The starting design is a nanobody that lies with all three of its CDR loops against a mostly helical face of its target, a PIN domain-containing protein from Bacillota.

The target sequence: MRILIDTNVIMDIIQRREPFFADSYQAFRKAIENDVECLISASAATDIFYILRKAFQSAQKAKDRIEQLSQLVTFADVQSVDIHTALMRSMPDFEDAVVDAVAERNGASYILTRNIKDFAGSSVPAITPTEFLKK

The starting nanobody: QVQLVESGGGLVQAGGSLRLSCAASGYTFNSYAIGWFRQAPGKEREGVAAMIPARGIILYADSVKGRFTISRDKGKNTVYLQMDSLKPEDTATYYCAAKDLAALYGSEYQWGQGTQVTVSS

Predicted starting complex, target first:
């Protein structure tokens, strides 16, 4: 089974974002412990770097966190076909439609996200960390 | 909390072999990095071999490549270090260590108590 993990779930864990940290961390850990393949879009790596570089005031510390993340997740390529697919979707946000297109092309069963309504109309079903823990 | 118990150390002649075991209690290793470090008297602790089971990654220090093999028994939550063609410079206390990778930040290594390996010439 494959899941695509939304950037916000990763940031909950890295930055210990309360009250979300516990469920995001436990959902991610449960996925890995059950041999679920965890994907993150490759474009999310630059978003994560940007957020972390500002938070740490250090490019090196931000890069170290990306390296740690790469030890557990696969960075899924974002291809031009994903842009074309996203433009055909009726979703609230174009960036989320690209995430959905990448998830679909990679055969993901779920998009793990805190923000279910952002994925209304997605091809791949969205699931929260809390809901994932109940499975 | 991971509890780690090493075994299999001892005295061996140069060119000989030993197999170290590290038993972890209470859960699977998939979300952890786990491996072996060693420390000779008067030297800093150095990494020897590690695995990251989630991605199937195995790493070795250059000084042990081709001589040492890390493996695991998933059913027993046990990691092994097969040490072949041992040299006197391999003499050290060997530590099993594990780190929670799923925390993505701020986790520390959990250490076993260590097992002594002595290689005589």
């Amino acid at each position: 089974m494959r899941i695509l993990i939304d950037t916000n779930v990763i940031m909950d864990i890295i930055q210990r974002r309360e009250p979300f940290f516990a469920d995001s961390y436990q959902a991610f850990r449960k996925a890995i412990e059950n041999d679920v393949e965890c994907l993150i879009s490759a474009s999310a790596a630059t978003d994560i770097f940007y957020i972390l570089r500002k938070a740490f005031q250090s490019a090196q510390k931000a890069k170290d966190r990306i390296e740690q993340l790469s030890q557990l997740v696969t960075f899924a390529d974002v291809q031009s076909v994903d842009i074309h697919t996203a433009l055909m979707r009726s979703m609230p946000d174009f960036e989320d439609a690209v995430v959905d297109a990448v998830a679909e092309r990679n055969g993901a069963s779920y998009i793990l996200t805190r923000n279910i309504k952002d994925f209304a109309g997605s091809s791949v079903p969205a699931i929260t960390p809390t809901e994932f823990l109940k499975k | 909390q991971v509890q780690l118990v090493e075994s299999g150390g001892g005295l061996v002649q140069a060119g000989g072999s030993l197999r170290l075991s590290c038993a972890a209690s209470g859960y699977t290793f998939n979300s952890y990095a786990i491996g072996w470090f060693r420390q000779a008297p008067g030297k800093e602790r150095e990494g020897v071999a590690a695995m990251i089971p989630a991605r199937g990654i195995i790493l070795y220090a250059d000084s042990v490549k081709g001589r040492f093999t890390i493996s695991r028994d998933k059913g027993k939550n046990t990691v092994y270090l097969q040490m072949d063609s041992l040299k006197p410079e391999d003499t050290a206390t060997y530590y099993c260590a594990a780190k929670d990778l799923a925390a993505l930040y701020g986790s520390e290594y959990q250490w076993g108590q260590g097992t002594q390996v002595t290689v005589s010439s």

Numbering runs sequentially along each chain, not by an antibody scheme. CDR1 gathers around the target's Glu33, CDR2 meets its Gln71 and Leu72, and CDR3 sets the binder's Leu104 among the target's Ile10, Ile13, Ile14, Phe28 and Leu69. All structures here are computed, and so is every verdict on whether binding rises, falls or holds; nothing is measured. Each round alters the baseline, the best design up to that point.

We begin with Arg55Phe + Tyr105Glu + Gly106Pro, and computed binding goes down sharply. The variant has no reliable pose. Phenylalanine cannot make the hydrogen bonds that CDR2's Arg55 offers the backbone of target Ser70 and Val73, and glutamate puts a charge where CDR3's Tyr105 touched target Ile14. Either could matter, as could the proline stiffening CDR3.

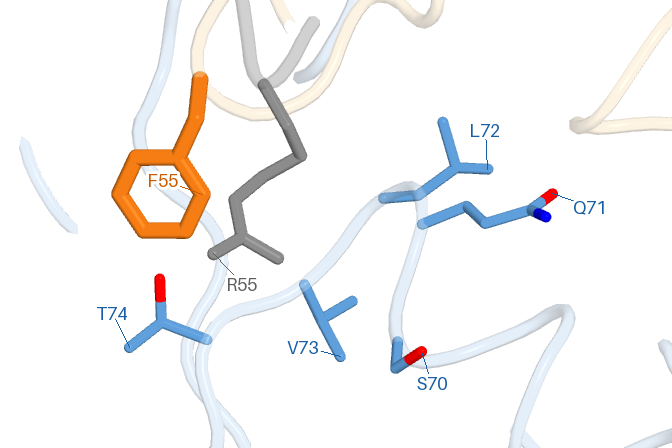
Arg55Phe laid onto the baseline pose near target Ser70 to Thr74, with the old side chain gray, the new one orange and target residues blue. The close-ups each come from a single predicted structure, whose polar contacts are dashed; some don't hold up in repeat predictions, and the text doesn't count them.

Next, Tyr105His alone leaves predicted affinity about the same. Tyrosine rested on the target's Ile14 and Arg65, with a backbone hydrogen bond to Arg16; histidine leans on Arg16 and bonds through its backbone to Gln68. A smaller ring seems tolerable, but the baseline stands.

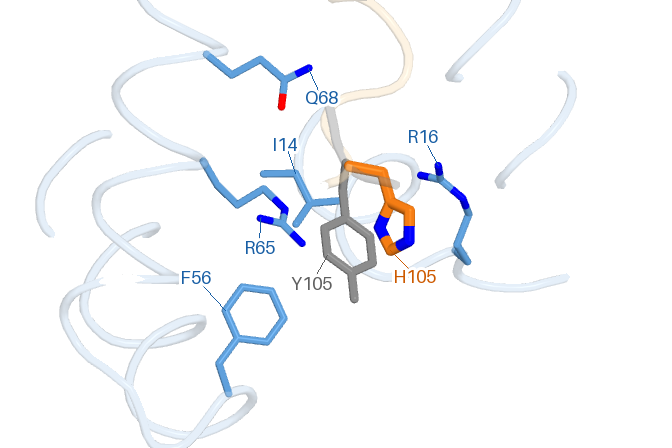
Tyr105His with target Ile14, Arg16, Arg65 and Gln68.

Ala102Tyr, in CDR3, is expected to reduce affinity. Alanine fits against the target's Phe28 and Arg29, and tyrosine also reaches Tyr25, Ile32, Glu33 and Leu72. Meanwhile the binder's Thr28 and Asn30 lose contacts with target Glu33, so the bulky ring may gain its surface at CDR1's expense.

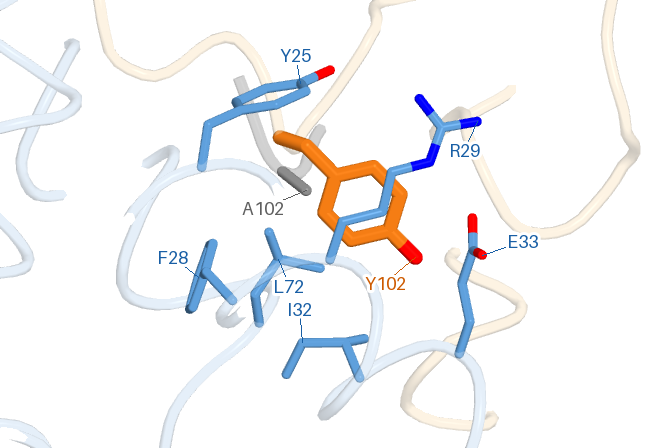
Ala102Tyr with target Tyr25, Phe28, Arg29, Ile32, Glu33 and Leu72.

With Ile52Met + Asp100Gly + Leu104Phe, the nanobody is far less likely to bind, by the model, and cannot be placed with confidence. Ile52 lay against target Gln71, Asp100 hydrogen-bonded to target Tyr25, and Leu104 occupied the hydrophobic patch. Phenylalanine may be too big there, or glycine may loosen CDR3; this round cannot separate the causes.

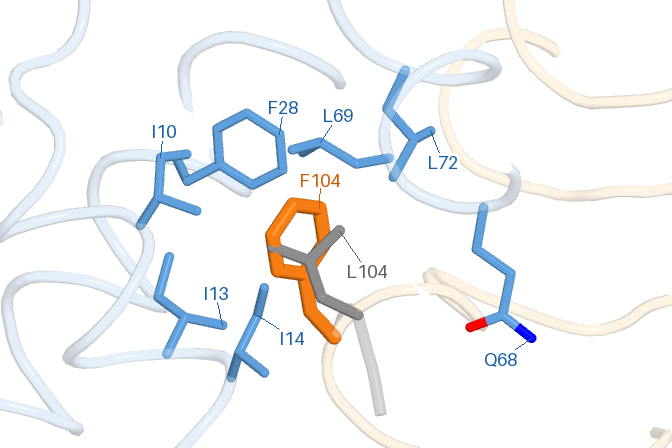
Leu104Phe with target Ile10, Ile13, Ile14, Phe28 and Leu69.

For Ser31Tyr, in CDR1, the predicted effect is neutral. Serine's hydrogen bonds to the target's Glu33 give way to one with Arg29, and the ring spreads over Arg29, Ile32 and Glu33. The trade looks even, and serine stays.

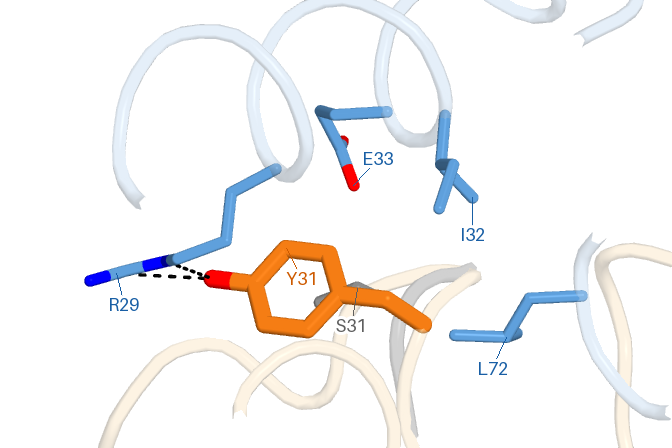
Ser31Tyr with target Arg29, Ile32 and Glu33.

Ser31Gly is expected to give a weaker binder. Glycine only grazes the target's Ile32, the bonds to Glu33 vanish, and the binder's Thr28 loses its own bond to that glutamate. Serine and tyrosine both carry a hydroxyl, which suggests that this charged surface rewards a hydrogen-bonding side chain.

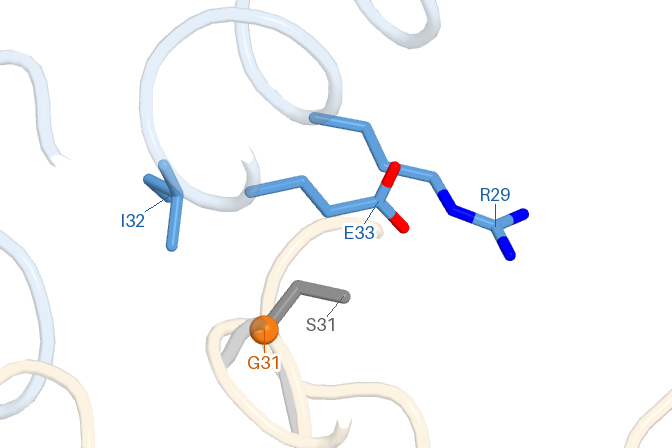
Ser31Gly with target Arg29, Ile32 and Glu33.

Nearby, Thr28Asn is expected to enhance affinity. Asparagine still touches the target's Glu33 but gives up threonine's hydrogen bond, so the benefit probably arises elsewhere. The binder's Ser31 now hydrogen-bonds to target Arg29, its Asp100 forms a salt bridge with the same arginine, and its Leu101 reaches target Gln71. This becomes the baseline.

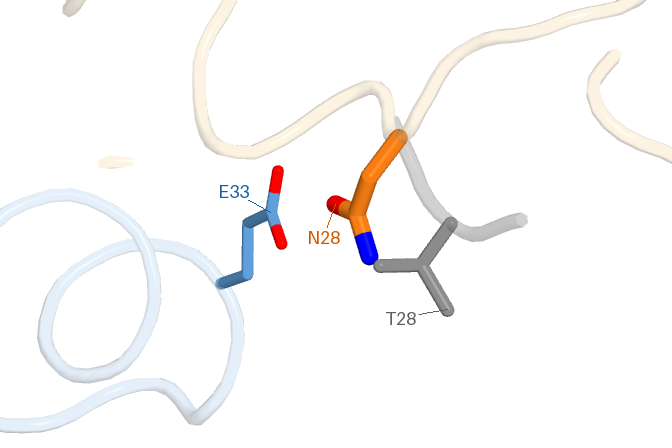
Thr28Asn with target Glu33.

With Asn30Lys, computed binding goes down. This CDR1 asparagine hydrogen-bonded to the target's Asp35 and the backbone of Glu33; lysine touches Glu33 and makes a salt bridge to Asp35. The charges match, but the binder's Ser31 lets go of target Arg29, and its Arg55 and Leu101 leave target Gln71, which may outweigh the ion pair.

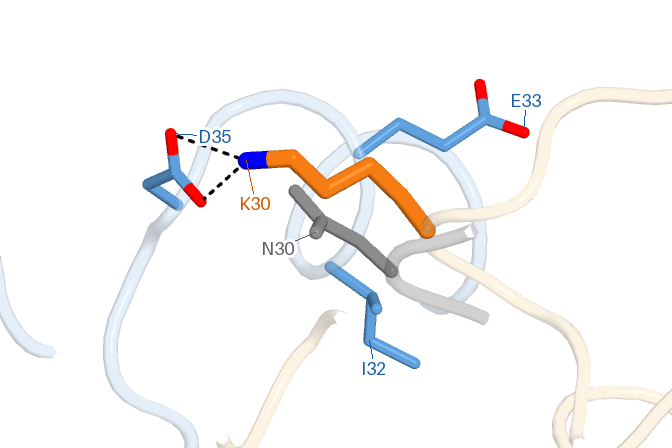
Asn30Lys with target Ile32, Glu33 and Asp35.

The predicted effect of Ala54Ser, in CDR2, is strongly negative. Alanine's methyl group sat on the target's Leu72, whereas serine hardly reaches Leu72 or Ile32. The binder's Ser31 and Asp100 also lose their bonds to target Arg29. A hydroxyl is plausibly a poor match for these nonpolar neighbours.

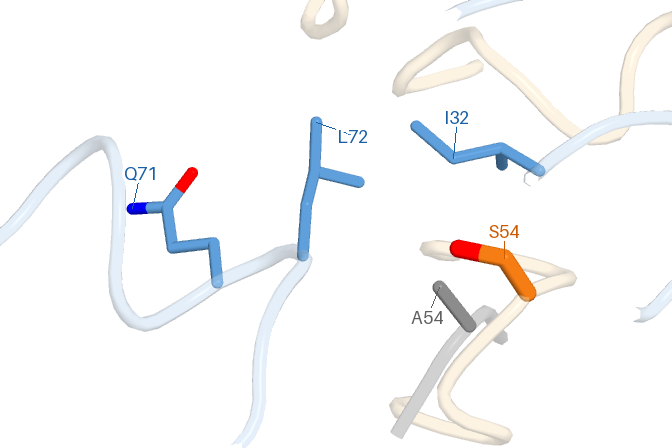
Ala54Ser with target Ile32, Gln71 and Leu72.

Ser31Tyr + Ala54Ser + Ala103Leu is expected to be a weaker binder. Tyr31 keeps a bond to target Arg29 and adds packing, while Ser54 again slips off target Leu72. In CDR3, Leu103 reaches the target's Phe21 and Tyr25, and its backbone bond moves from Gln68 to Arg16. The binder's Asp100 loses its salt bridge. The drop is milder than with Ala54Ser alone, though neither companion can be singled out for that.

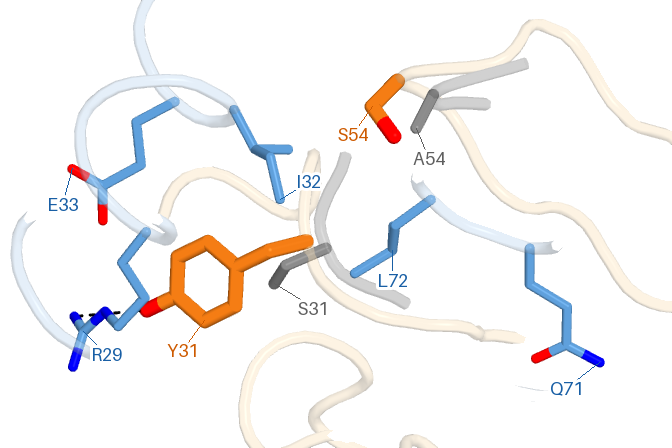
Ser31Tyr and Ala54Ser with target Arg29, Ile32, Glu33 and Leu72.

With Ala33Arg, in CDR1, computed binding goes up. Alanine had no lasting contact, but arginine is long enough to hydrogen-bond to the target's Gln71. That bond probably more than pays for the packing lost by the binder's Arg55 and Tyr105. Arg33 joins Asn28 in the baseline.

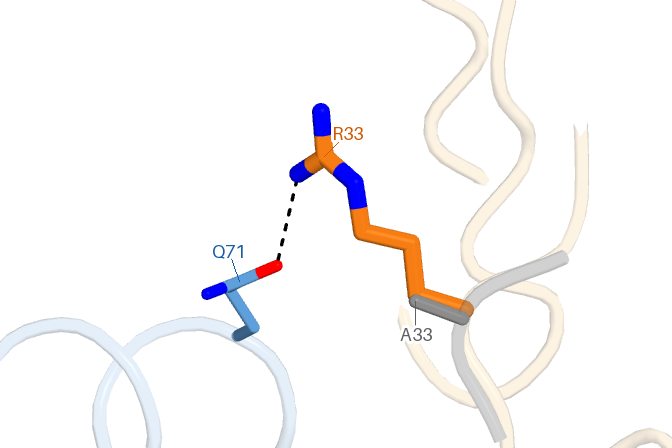
Ala33Arg with target Gln71.

Ile58Thr makes no real difference to computed binding. Neither side chain at this CDR2 position stays in touch with the target, and small contact gains elsewhere bring no evident benefit. We keep isoleucine.

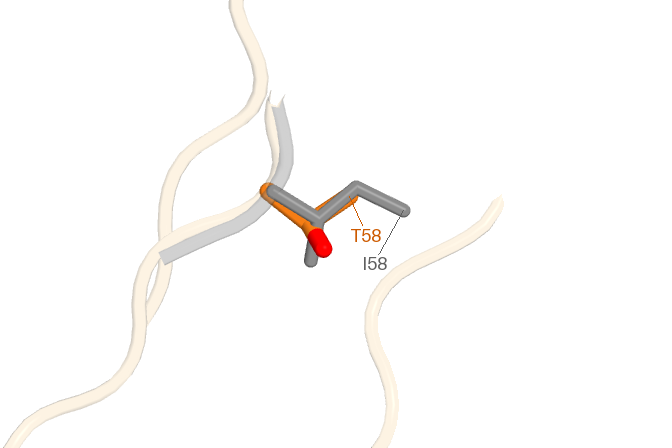
Ile58Thr, with no target residue close enough to be drawn.

Asn30Ile is likewise expected to preserve affinity. A hydrogen bond to the target's Asp35 is exchanged for packing on Glu33, so that bond appears dispensable. The baseline is unchanged.

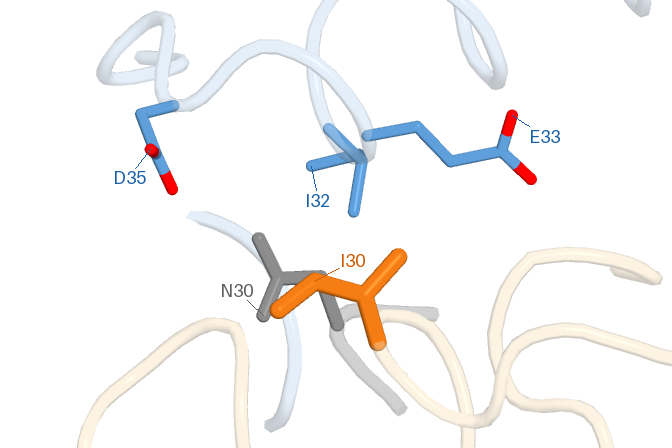
Asn30Ile with target Ile32, Glu33 and Asp35.

Phe29Tyr + Asn30Lys + Pro53Ser is expected to be a stronger binder, and all three are carried forward. Binder positions 29 and 53 make no persistent target contact before or after. Lys30 upgrades the hydrogen bond with target Asp35 to a salt bridge and also bonds to the backbone of Glu33. The binder's Ser31 regains target Glu33, and its Ala54 settles on target Leu72. Lysine alone was unfavorable on an earlier baseline, so its companions, or Arg33, may help position the loops; no one substitution earns the credit.

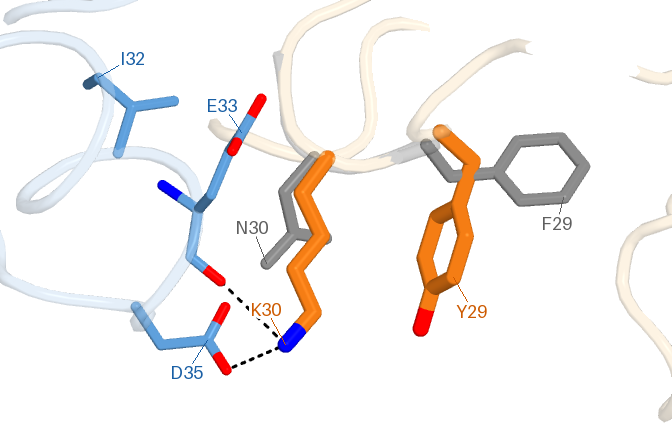
Asn30Lys and Phe29Tyr with target Ile32, Glu33 and Asp35.

Leu101Lys, in CDR3, is expected to reduce affinity greatly. Lysine keeps the backbone bond to the target's Gln68 and the contact with Leu72, but loses Gln71. The binder's Arg33 and Ile52 also release target Gln71, and its Ala54 leaves target Leu72. Leucine seems to support a cluster that a flexible, charged side chain disrupts.

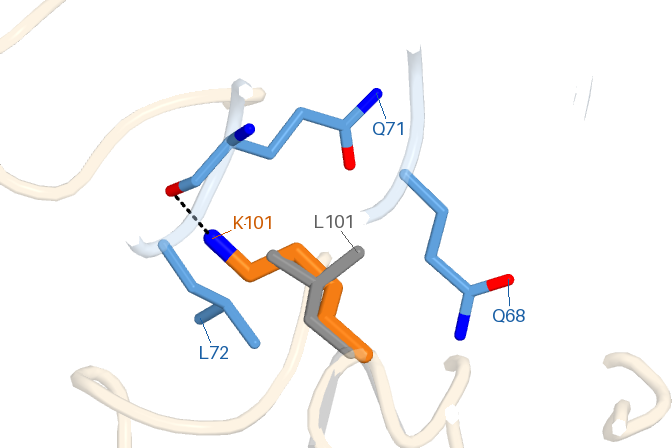
Leu101Lys with target Gln68, Gln71 and Leu72.

For Arg55Leu + Ala103Gly + Gly106Val, the predicted effect is heavily negative. Leu55 still covers the target's Gln71, Leu72 and Val73, but cannot hydrogen-bond to the backbone of Ser70 and Val73. Gly103 shifts its backbone bond from target Gln68 to Arg16, and Val106, like glycine, only brushes the target. Losing the arginine is a plausible cause, though CDR3 also gives up contacts with target Gln68, Phe28 and Ile13.

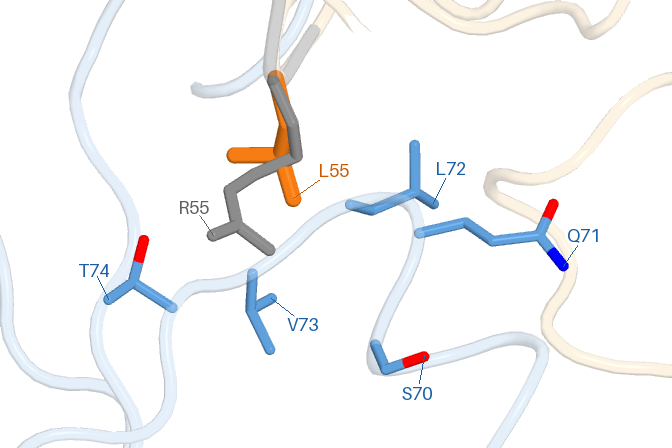
Arg55Leu with target Ser70 to Thr74.

On this baseline, Ser31Tyr makes the nanobody less likely to bind, by the model. Serine already hydrogen-bonds to both Arg29 and Glu33 of the target. Tyrosine keeps those bonds and extends to Ile32 and Leu72, but the binder's Lys30 loses packing on target Asp35, and its Ala54 on target Leu72. A ring that was neutral earlier may now crowd its neighbours.

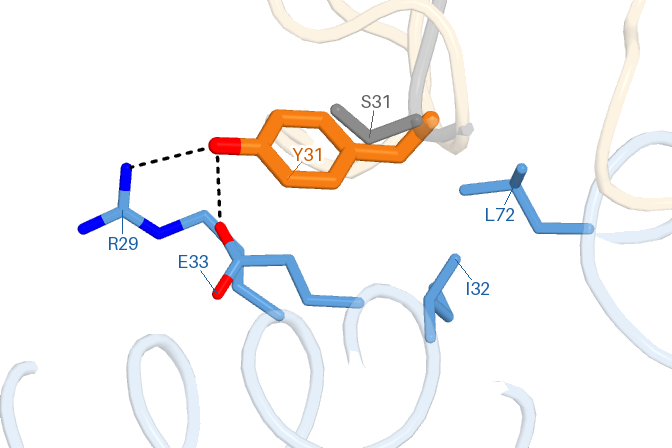
Ser31Tyr with target Arg29, Ile32, Glu33 and Leu72.

With Lys30Ser + Asp100Asn + Tyr105Phe, computed binding falls steeply, and no dependable pose emerges. The substitutions remove the charges that paired with the target's Asp35 and Arg29, along with the hydroxyl of a ring lying against its Ile13, Ile14, Arg16, Phe21 and Tyr25. The lost salt bridges are natural suspects, but the changes are not separated.

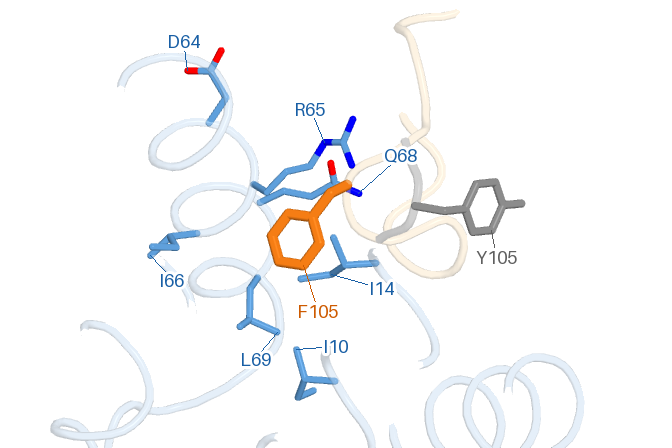
Tyr105Phe laid onto the baseline pose, with target Ile10, Ile14, Arg65, Gln68 and Leu69.

The best design overall carries Thr28Asn + Phe29Tyr + Asn30Lys + Ala33Arg + Pro53Ser. It has a confidently modelled interface and is expected to be a much stronger binder than the start.

Its sequence: QVQLVESGGGLVQAGGSLRLSCAASGYNYKSYRIGWFRQAPGKEREGVAAMISARGIILYADSVKGRFTISRDKGKNTVYLQMDSLKPEDTATYYCAAKDLAALYGSEYQWGQGTQVTVSS

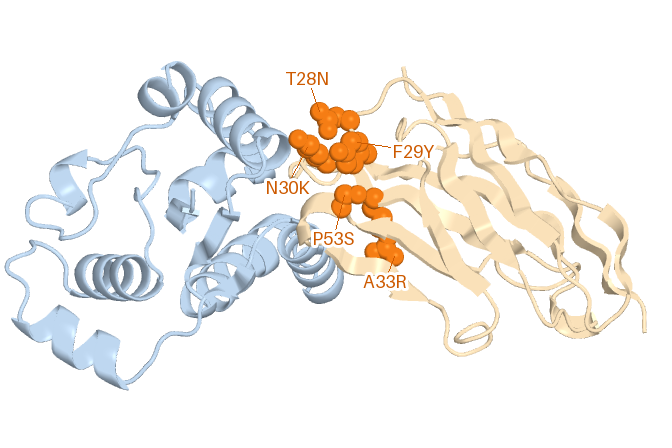
The whole final complex, target pale blue and binder pale orange, with side chains that differ from the start as orange spheres.

So what does this target want? The predictions favor nonpolar binder side chains around its Gln71 and Leu72, namely a small Ala54 and a leucine at 101, flanked by Arg33 bonding to Gln71 and Arg55 bonding to the target backbone. The binder's Leu104 occupies the hydrophobic patch with a ring beside it at 105, although Leu104 and Arg55 were never changed alone.

At the target's charged Arg29, Glu33 and Asp35, the predictions favor the binder's Asn28, a compact hydrogen-bonding Ser31, an acidic Asp100 and, given the accompanying substitutions, a basic Lys30. They argue against a hydroxyl at binder position 54, a positive charge at 101, glycine at 31, and bulky rings at 102 or, in the finished interface, at 31. Extra contact appears to help only when the neighbouring residues keep their hold.